Editing a nanobody against an OmpR family response regulator

A lone aspartate stands among alanine, leucine and methionine side chains on a largely helical patch of the target, a DNA-binding response regulator of the OmpR family from Paracoccaceae. All structures and binding outcomes here come from computation, and none has been measured.

Target sequence: MWGSRSISPRSRRGSGLMCAGATAAGATEVGLGALRVDLAGRRVYGPGGEVRLTAREWAVLALLVAARGRVQSRAMLEDALYSFDEEIAGNAVEVYVSRLRGKLGADVIETRRGLGYLVR

Starting nanobody: EVQLQASGGGLVQPGGSLRLSCAASGITSDIYRMSWYRQAPGKQREVVATIIDEYLIQYQDSVEGRFTISRDMAKNTVYLQMNSLKPEDTAVYFCNAVIYSGGKEEYWGQGTQVTVSS

Residues are numbered sequentially along each chain, without an antibody numbering scheme. At the start, the binder's Tyr32 in CDR1 lies against target Leu63 and Met76, its Gln58 in CDR2 meets target Ala80 and Phe84, and its Tyr100 and Lys104 in CDR3 reach the target's aspartate, Asp79. Each variant is built on and compared with the working design, the best one so far.

What does I52Q+I57V+Y100W do to the starting design? Predicted binding is about unchanged, and the edits are set aside. Binder Trp100 rests on target Ala75, Met76 and Asp79 without the tyrosine's hydrogen bonds. In CDR2, Gln52 only grazes target Ala80, where isoleucine packs, and Val57 brushes target Arg42. The pose shifts, bringing binder Tyr55 onto target Thr28 and Leu39, so gains and losses may cancel.

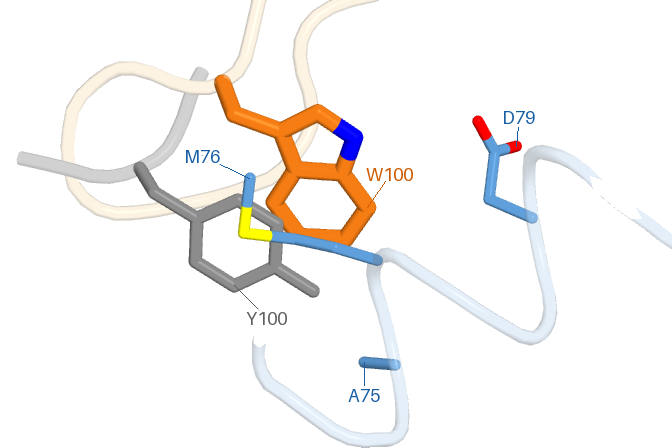
Y100W beside target Ala75, Met76 and Asp79, with the old side chain gray, the new one orange and target residues blue. These views use one predicted model apiece and draw its polar contacts as dashes; a bond that most other predictions lack is treated as absent in the text.

How does Y100N fare? It brings a large predicted loss, and the complex cannot be modelled with confidence. Binder Tyr100 covers target Ala75 and Met76 while hydrogen bonding to Asp79 and the Ala75 backbone. Asparagine can form hydrogen bonds too, but is probably too short and polar to replace the ring's packing.

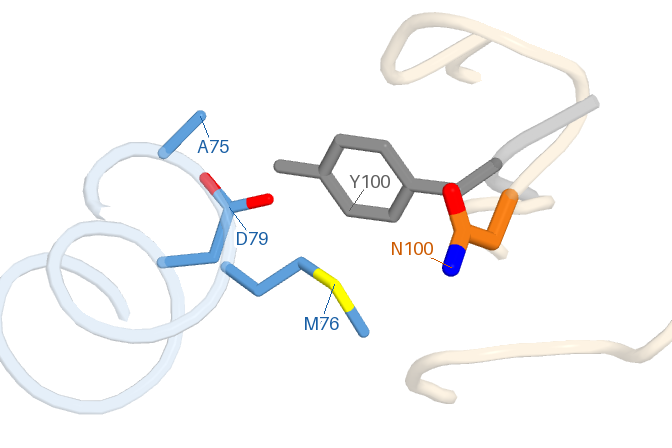
Y100N laid onto the earlier pose, near target Ala75, Met76 and Asp79.

What follows from I57E+Q58Y in CDR2? The pair is predicted to impair binding severely, leaving no reliable pose. Binder Ile57 has no steady contact to lose, whereas Gln58 hydrogen bonds to the backbone of target Ala80 and leans on target Phe84. Losing those contacts may matter, though the new negative charge could also contribute.

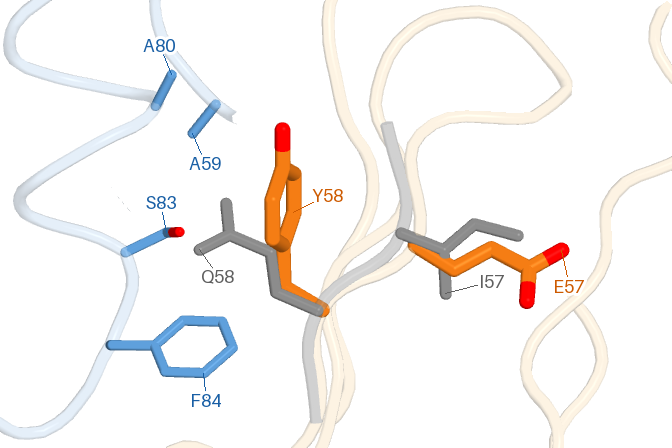
I57E+Q58Y laid onto the earlier pose, near target Ala59, Ala80, Ser83 and Phe84.

And Q58Y alone? This variant is a poorer predicted binder than the working design, again with an uncertain pose. A rigid ring may not fit where the slender glutamine reaches the target backbone. The loss is smaller than with the pair, suggesting that binder Glu57 adds harm in that combination.

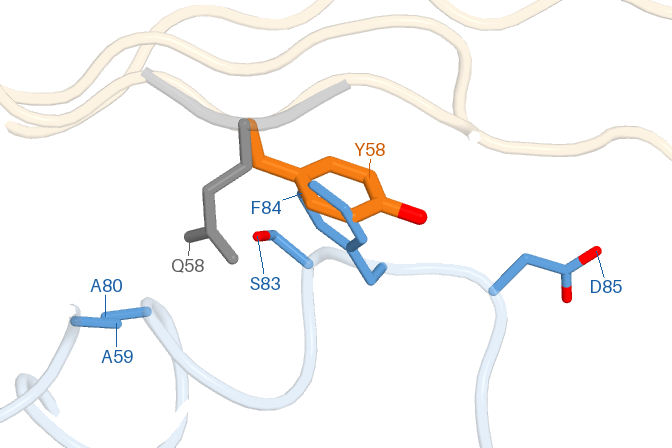
Q58Y laid onto the earlier pose, near target Ala80, Ser83, Phe84 and Asp85.

What happens when Y100F removes a hydroxyl from CDR3? The edit is computed to be favorable and enters the working design. In a shifted pose, binder Phe100 packs against target Ala75, Met76 and Asp79, giving up the hydrogen bonds to Ala75 and Asp79. Together with the asparagine and tryptophan variants, this suggests that a ring covering the helix matters more here than polar bonds, which must repay the cost of shedding water.

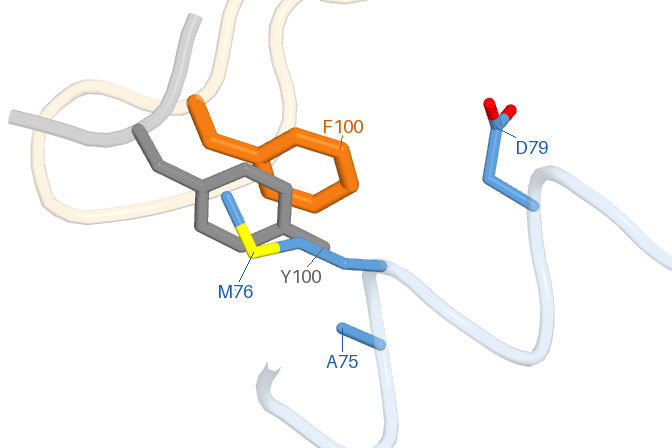
Y100F with target Ala75, Met76 and Asp79.

How does Q58F+V98H+K104R compare? It is predicted to destabilize the complex. As the pose moves, binder Phe58 adds target Trp2 and Ala59 to the existing Phe84 contact. In CDR3, His98 hydrogen bonds to target Asp79, which valine hardly reaches, and Arg104 preserves the lysine's salt bridge to it. These richer contacts do not explain the loss, and no single edit can be blamed.

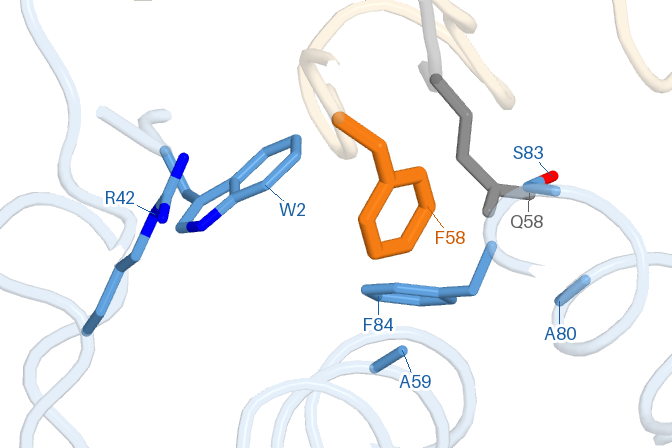
Q58F among target Trp2, Arg42, Ala59 and Phe84.

Does trimming a methyl group from CDR2 with T50S matter? The prediction stays about level, so threonine remains. Binder Ser50 settles against target Phe84, which Thr50 only skims, but binder Leu56 loses its packing against target Leu63. One contact may simply offset the other.

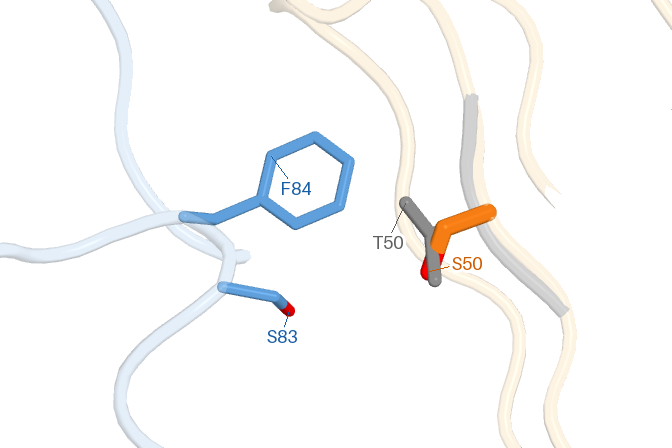
T50S near target Ser83 and Phe84, with the old binder laid onto the new pose.

What about lengthening a CDR1 acid with D30E? It is computed to be roughly neutral and is not kept. Although the pose shifts, neither Asp30 nor Glu30 of the binder holds a steady contact with the target, so the extra reach apparently goes unused.

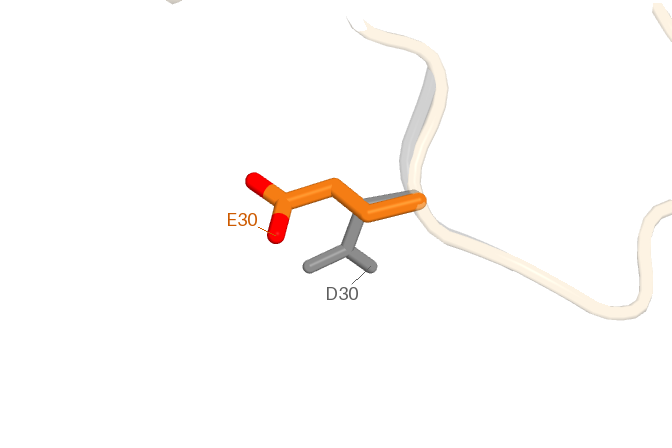
D30E with the old binder laid onto the new pose and no target residue close enough to draw.

Where does Y32F+D53G lead? It yields a predicted gain, and both edits are carried forward. Binder Phe32 still lies on target Leu63, Met76 and Asp79, but lacks the tyrosine's hydrogen bond to the Met76 backbone. Gly53 in CDR2 gives up a salt bridge to target Arg70. The binder repositions, and its Gln58 gains a hydrogen bond to target Ser83. Glycine's flexibility may let the loop settle, but the two edits' effects cannot be separated.

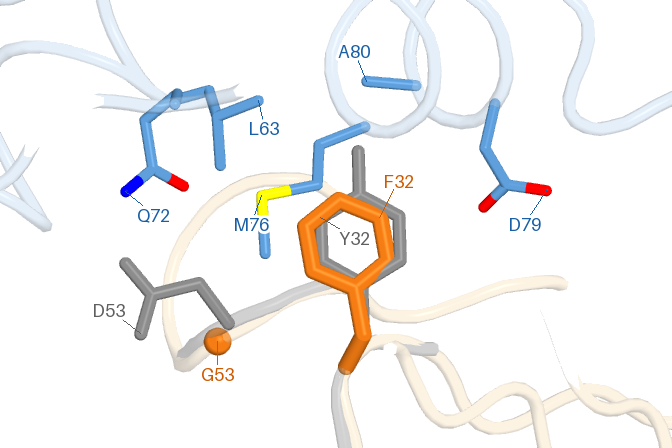
Y32F+D53G with target Leu63, Met76 and Asp79, the old binder laid onto the new pose.

What is the effect of F32W+Q58N? The combination is computed to be unfavorable. Binder Trp32 stays on target Leu63 and Met76 and trades packing against Asp79 for a hydrogen bond. Binder Asn58 keeps target Phe84 but loses the bond to Ser83, and in the altered pose binder Arg33 stops packing against target Asp79. The bulkier ring, the shorter amide or both could be responsible.

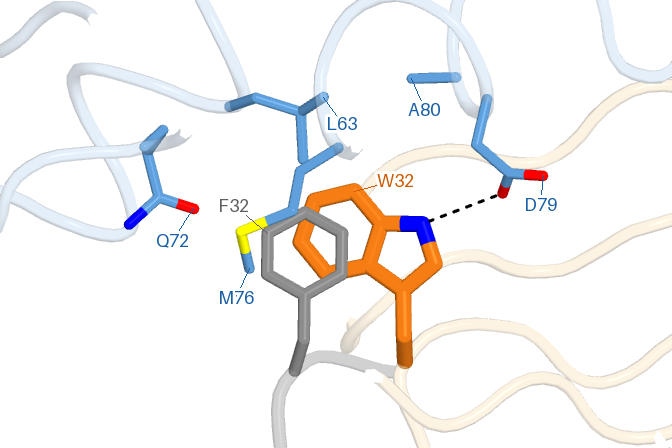
F32W with target Leu63, Gln72, Met76 and Asp79.

How does CDR3 respond to F100R+K104N? The result is a much poorer predicted binder with no trustworthy pose. The edits remove both the ring lying on target Ala75, Met76 and Asp79 and the lysine paired with Asp79. Arginine preserves the loop's net charge, but probably places it on a surface better suited to a nonpolar group.

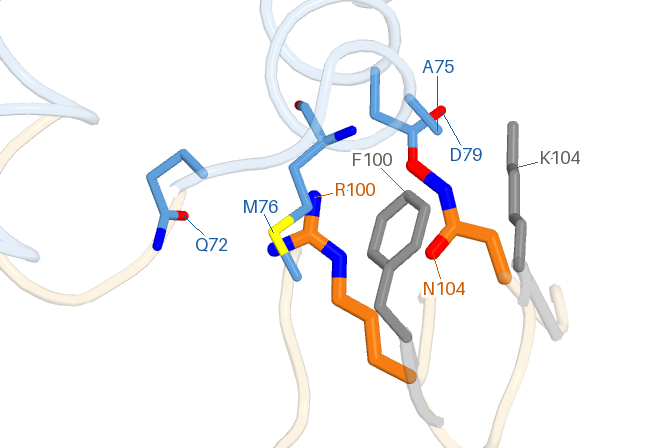
F100R+K104N with target Gln72, Ala75, Met76 and Asp79.

What comes of F32W+R33K+L56I? Binding is predicted to be greatly impaired. Binder Trp32 keeps target Leu63 and Met76 but leaves Asp79. Binder Lys33 retains the salt bridge to target Asp79 and hydrogen bonds to Ser83, without the arginine's packing against either. In CDR2, Ile56 touches target Ala62 and Leu63 instead of Ala59, and binder Gln58 loses its bond to target Ser83. Conservative swaps may add up to a poor fit. Tryptophan at binder position 32 is suspect, although it has not been tested alone.

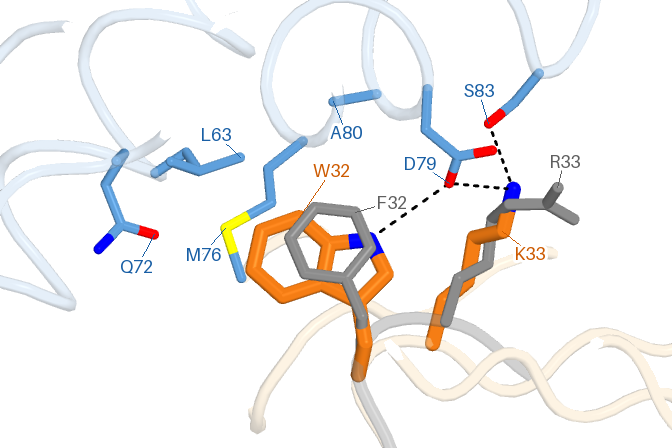
F32W+R33K with target Leu63, Met76, Asp79 and Ser83.

What comes of F32H+I52T+I57P? These edits are predicted to stabilize the complex, and all three join the working design. Binder His32 keeps the ring contacts with target Leu63, Met76 and Asp79 and adds hydrogen bonds to Asp79 and the Met76 backbone. Like the isoleucines they replace, binder Thr52 rests on target Ala80 and binder Pro57 grazes target Arg42. As the pose shifts, binder Leu56 gains target Ala62, while binder Arg33 and Tyr55 lose packing against target Asp79 and Ala40, respectively. A compact polar ring plausibly suits this boundary between nonpolar surface and charge, but the credit belongs to the set.

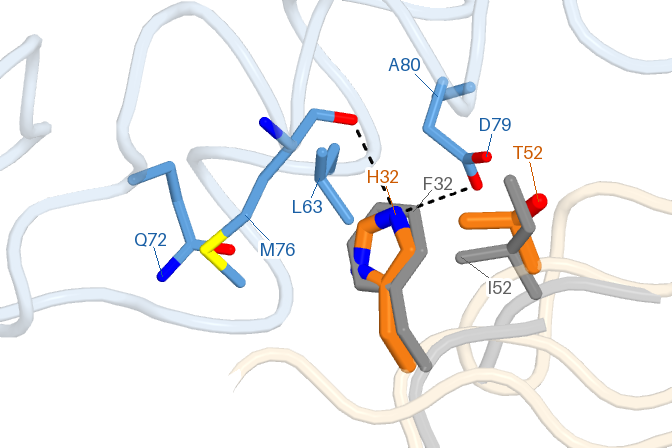
F32H+I52T with target Leu63, Met76, Asp79 and Ala80.

How does R33T+Y55E turn out? It produces a large predicted loss, and the binder can no longer be placed reliably. Threonine removes the binder arginine that pairs with target Asp79 and hydrogen bonds to Ser83. Glutamate replaces a CDR2 ring lying on target Leu39. Losing a charge partner and setting an acid by a nonpolar patch could each be costly.

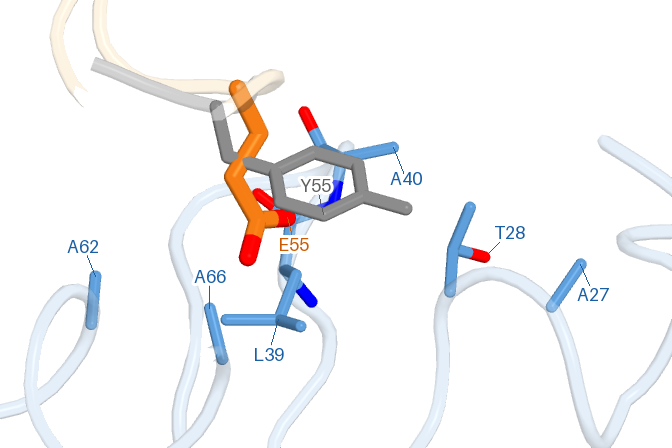
Y55E laid onto the earlier pose, near target Thr28, Leu39, Ala40 and Ala66.

What does D30E do in the current working design? Predicted binding hardly moves, and aspartate stays. Binder Asp30 now forms a salt bridge with target Arg70, and Glu30 forms it as well. The flexible arginine seems able to meet an acid of either length.

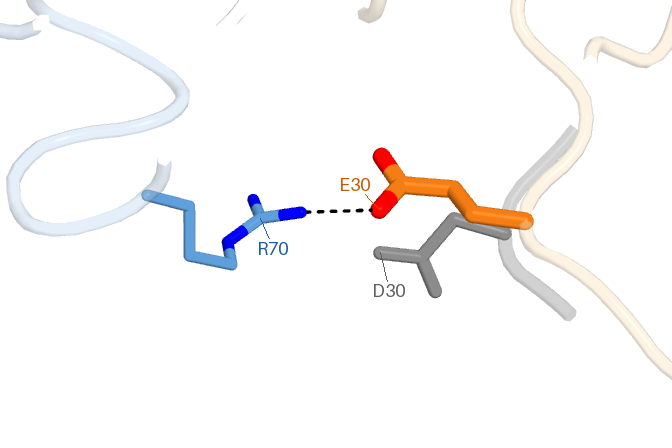
D30E beside target Arg70.

And T50S in this setting? It makes a better predicted binder and is adopted. Threonine and serine both contact target Phe84, but with serine the binder's Gln58 gains packing against target Trp2. Removing the methyl may give neighboring side chains room to adjust. The same edit is neutral in the earlier design, so its value appears to depend on its surroundings.

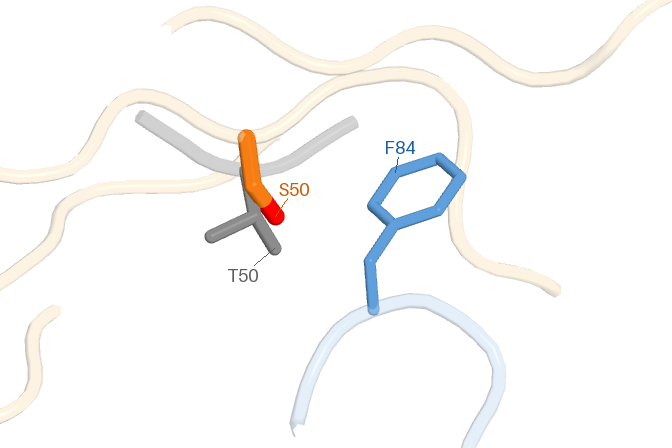
T50S beside target Phe84.

What does Q58V change? It is predicted to impair binding. Binder Gln58 hydrogen bonds to target Trp2 and lies against both Trp2 and Phe84, whereas valine meets only target Ser83. The pose moves, and binder Arg33 loses its bond to Ser83, while binder Ser50 and Thr52 lose their packing against target Phe84 and Ala80. Glutamine's length and polar tip probably help to position this whole side of the interface.

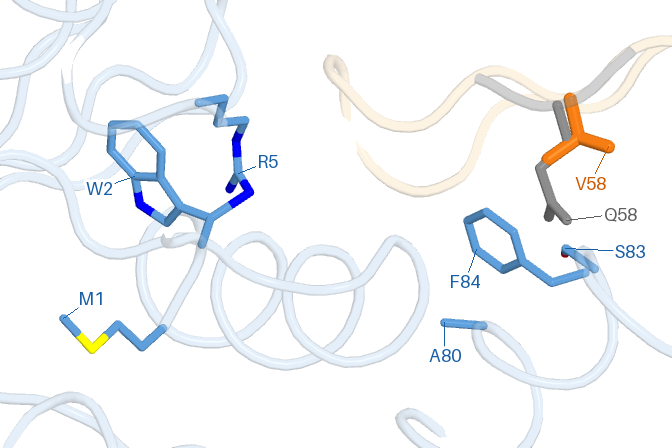
Q58V among target Trp2, Ala80, Ser83 and Phe84.

How does CDR1 take H32P? The edit is computed to be strongly unfavorable. Binder Pro32 makes no steady contact, forfeiting all of the histidine's interactions with target Leu63, Met76 and Asp79. In the shifted pose binder Gln60 finds target Phe84, but binder Arg33 loses its bond to target Ser83 and binder Tyr55 leaves target Ala66. Proline lacks the histidine's reach and hydrogen bonding groups, and it may also distort the loop.

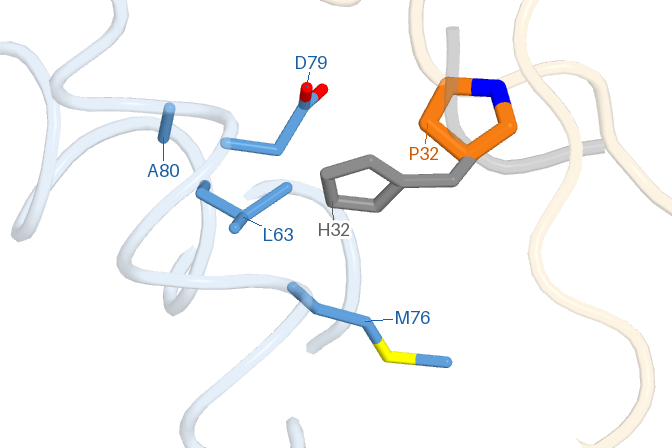
H32P with target Leu63, Met76, Asp79 and Ala80.

What results from R33K+S50N+F100I? It gives a predicted loss, so the working design stands. Binder Lys33 pairs with target Asp79 but lacks the arginine's bond to Ser83. Binder Asn50 scarcely reaches target Phe84, and binder Thr52 comes off target Ala80. Binder Ile100 touches the same target residues as phenylalanine. The thinner contacts around the target's Ala80, Ser83 and Phe84 may explain the loss, though no edit is isolated.

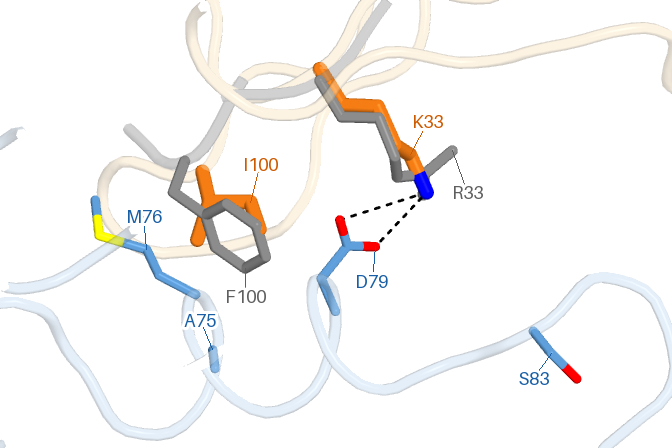
R33K+F100I with target Ala75, Met76, Asp79 and Ser83.

The best design overall carries Y32H+T50S+I52T+D53G+I57P+Y100F. It is a far better predicted binder than the start, and its interface is modelled with confidence.

Final sequence: EVQLQASGGGLVQPGGSLRLSCAASGITSDIHRMSWYRQAPGKQREVVASITGEYLPQYQDSVEGRFTISRDMAKNTVYLQMNSLKPEDTAVYFCNAVIFSGGKEEYWGQGTQVTVSS

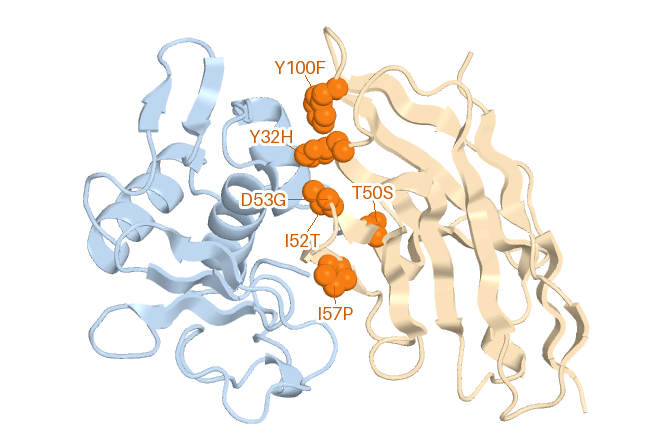
The whole final complex, with the target pale blue, the binder pale orange and side chains that differ from the start as orange spheres.

The predictions favor a binder that surrounds target Asp79 with polar partners while covering the nonpolar helical surface beside it. Binder Arg33 and Lys104 supply salt bridges, with the arginine also bonding to target Ser83. Binder position 32 does best with a compact ring, here a histidine that both packs against target Leu63 and Met76 and hydrogen bonds to Asp79. At binder position 100, phenylalanine is preferred over target Ala75 and Met76.

In CDR2, the predictions favor glutamine at position 58 against target Trp2 and Phe84, with a small serine at 50 once the other edits are present. Binder Thr52, Tyr55 and Leu56 cover the target's alanines and leucines, and framework Val47 adds packing against target Phe84. Either acid at binder position 30 can pair with target Arg70.

The predictions argue against proline at binder position 32, asparagine at 100, and tyrosine or valine at 58. They also disfavor combinations that put tryptophan at 32, place glutamate at 55 or 57, or replace Arg33 or Lys104, though the individual costs of those edits are less certain.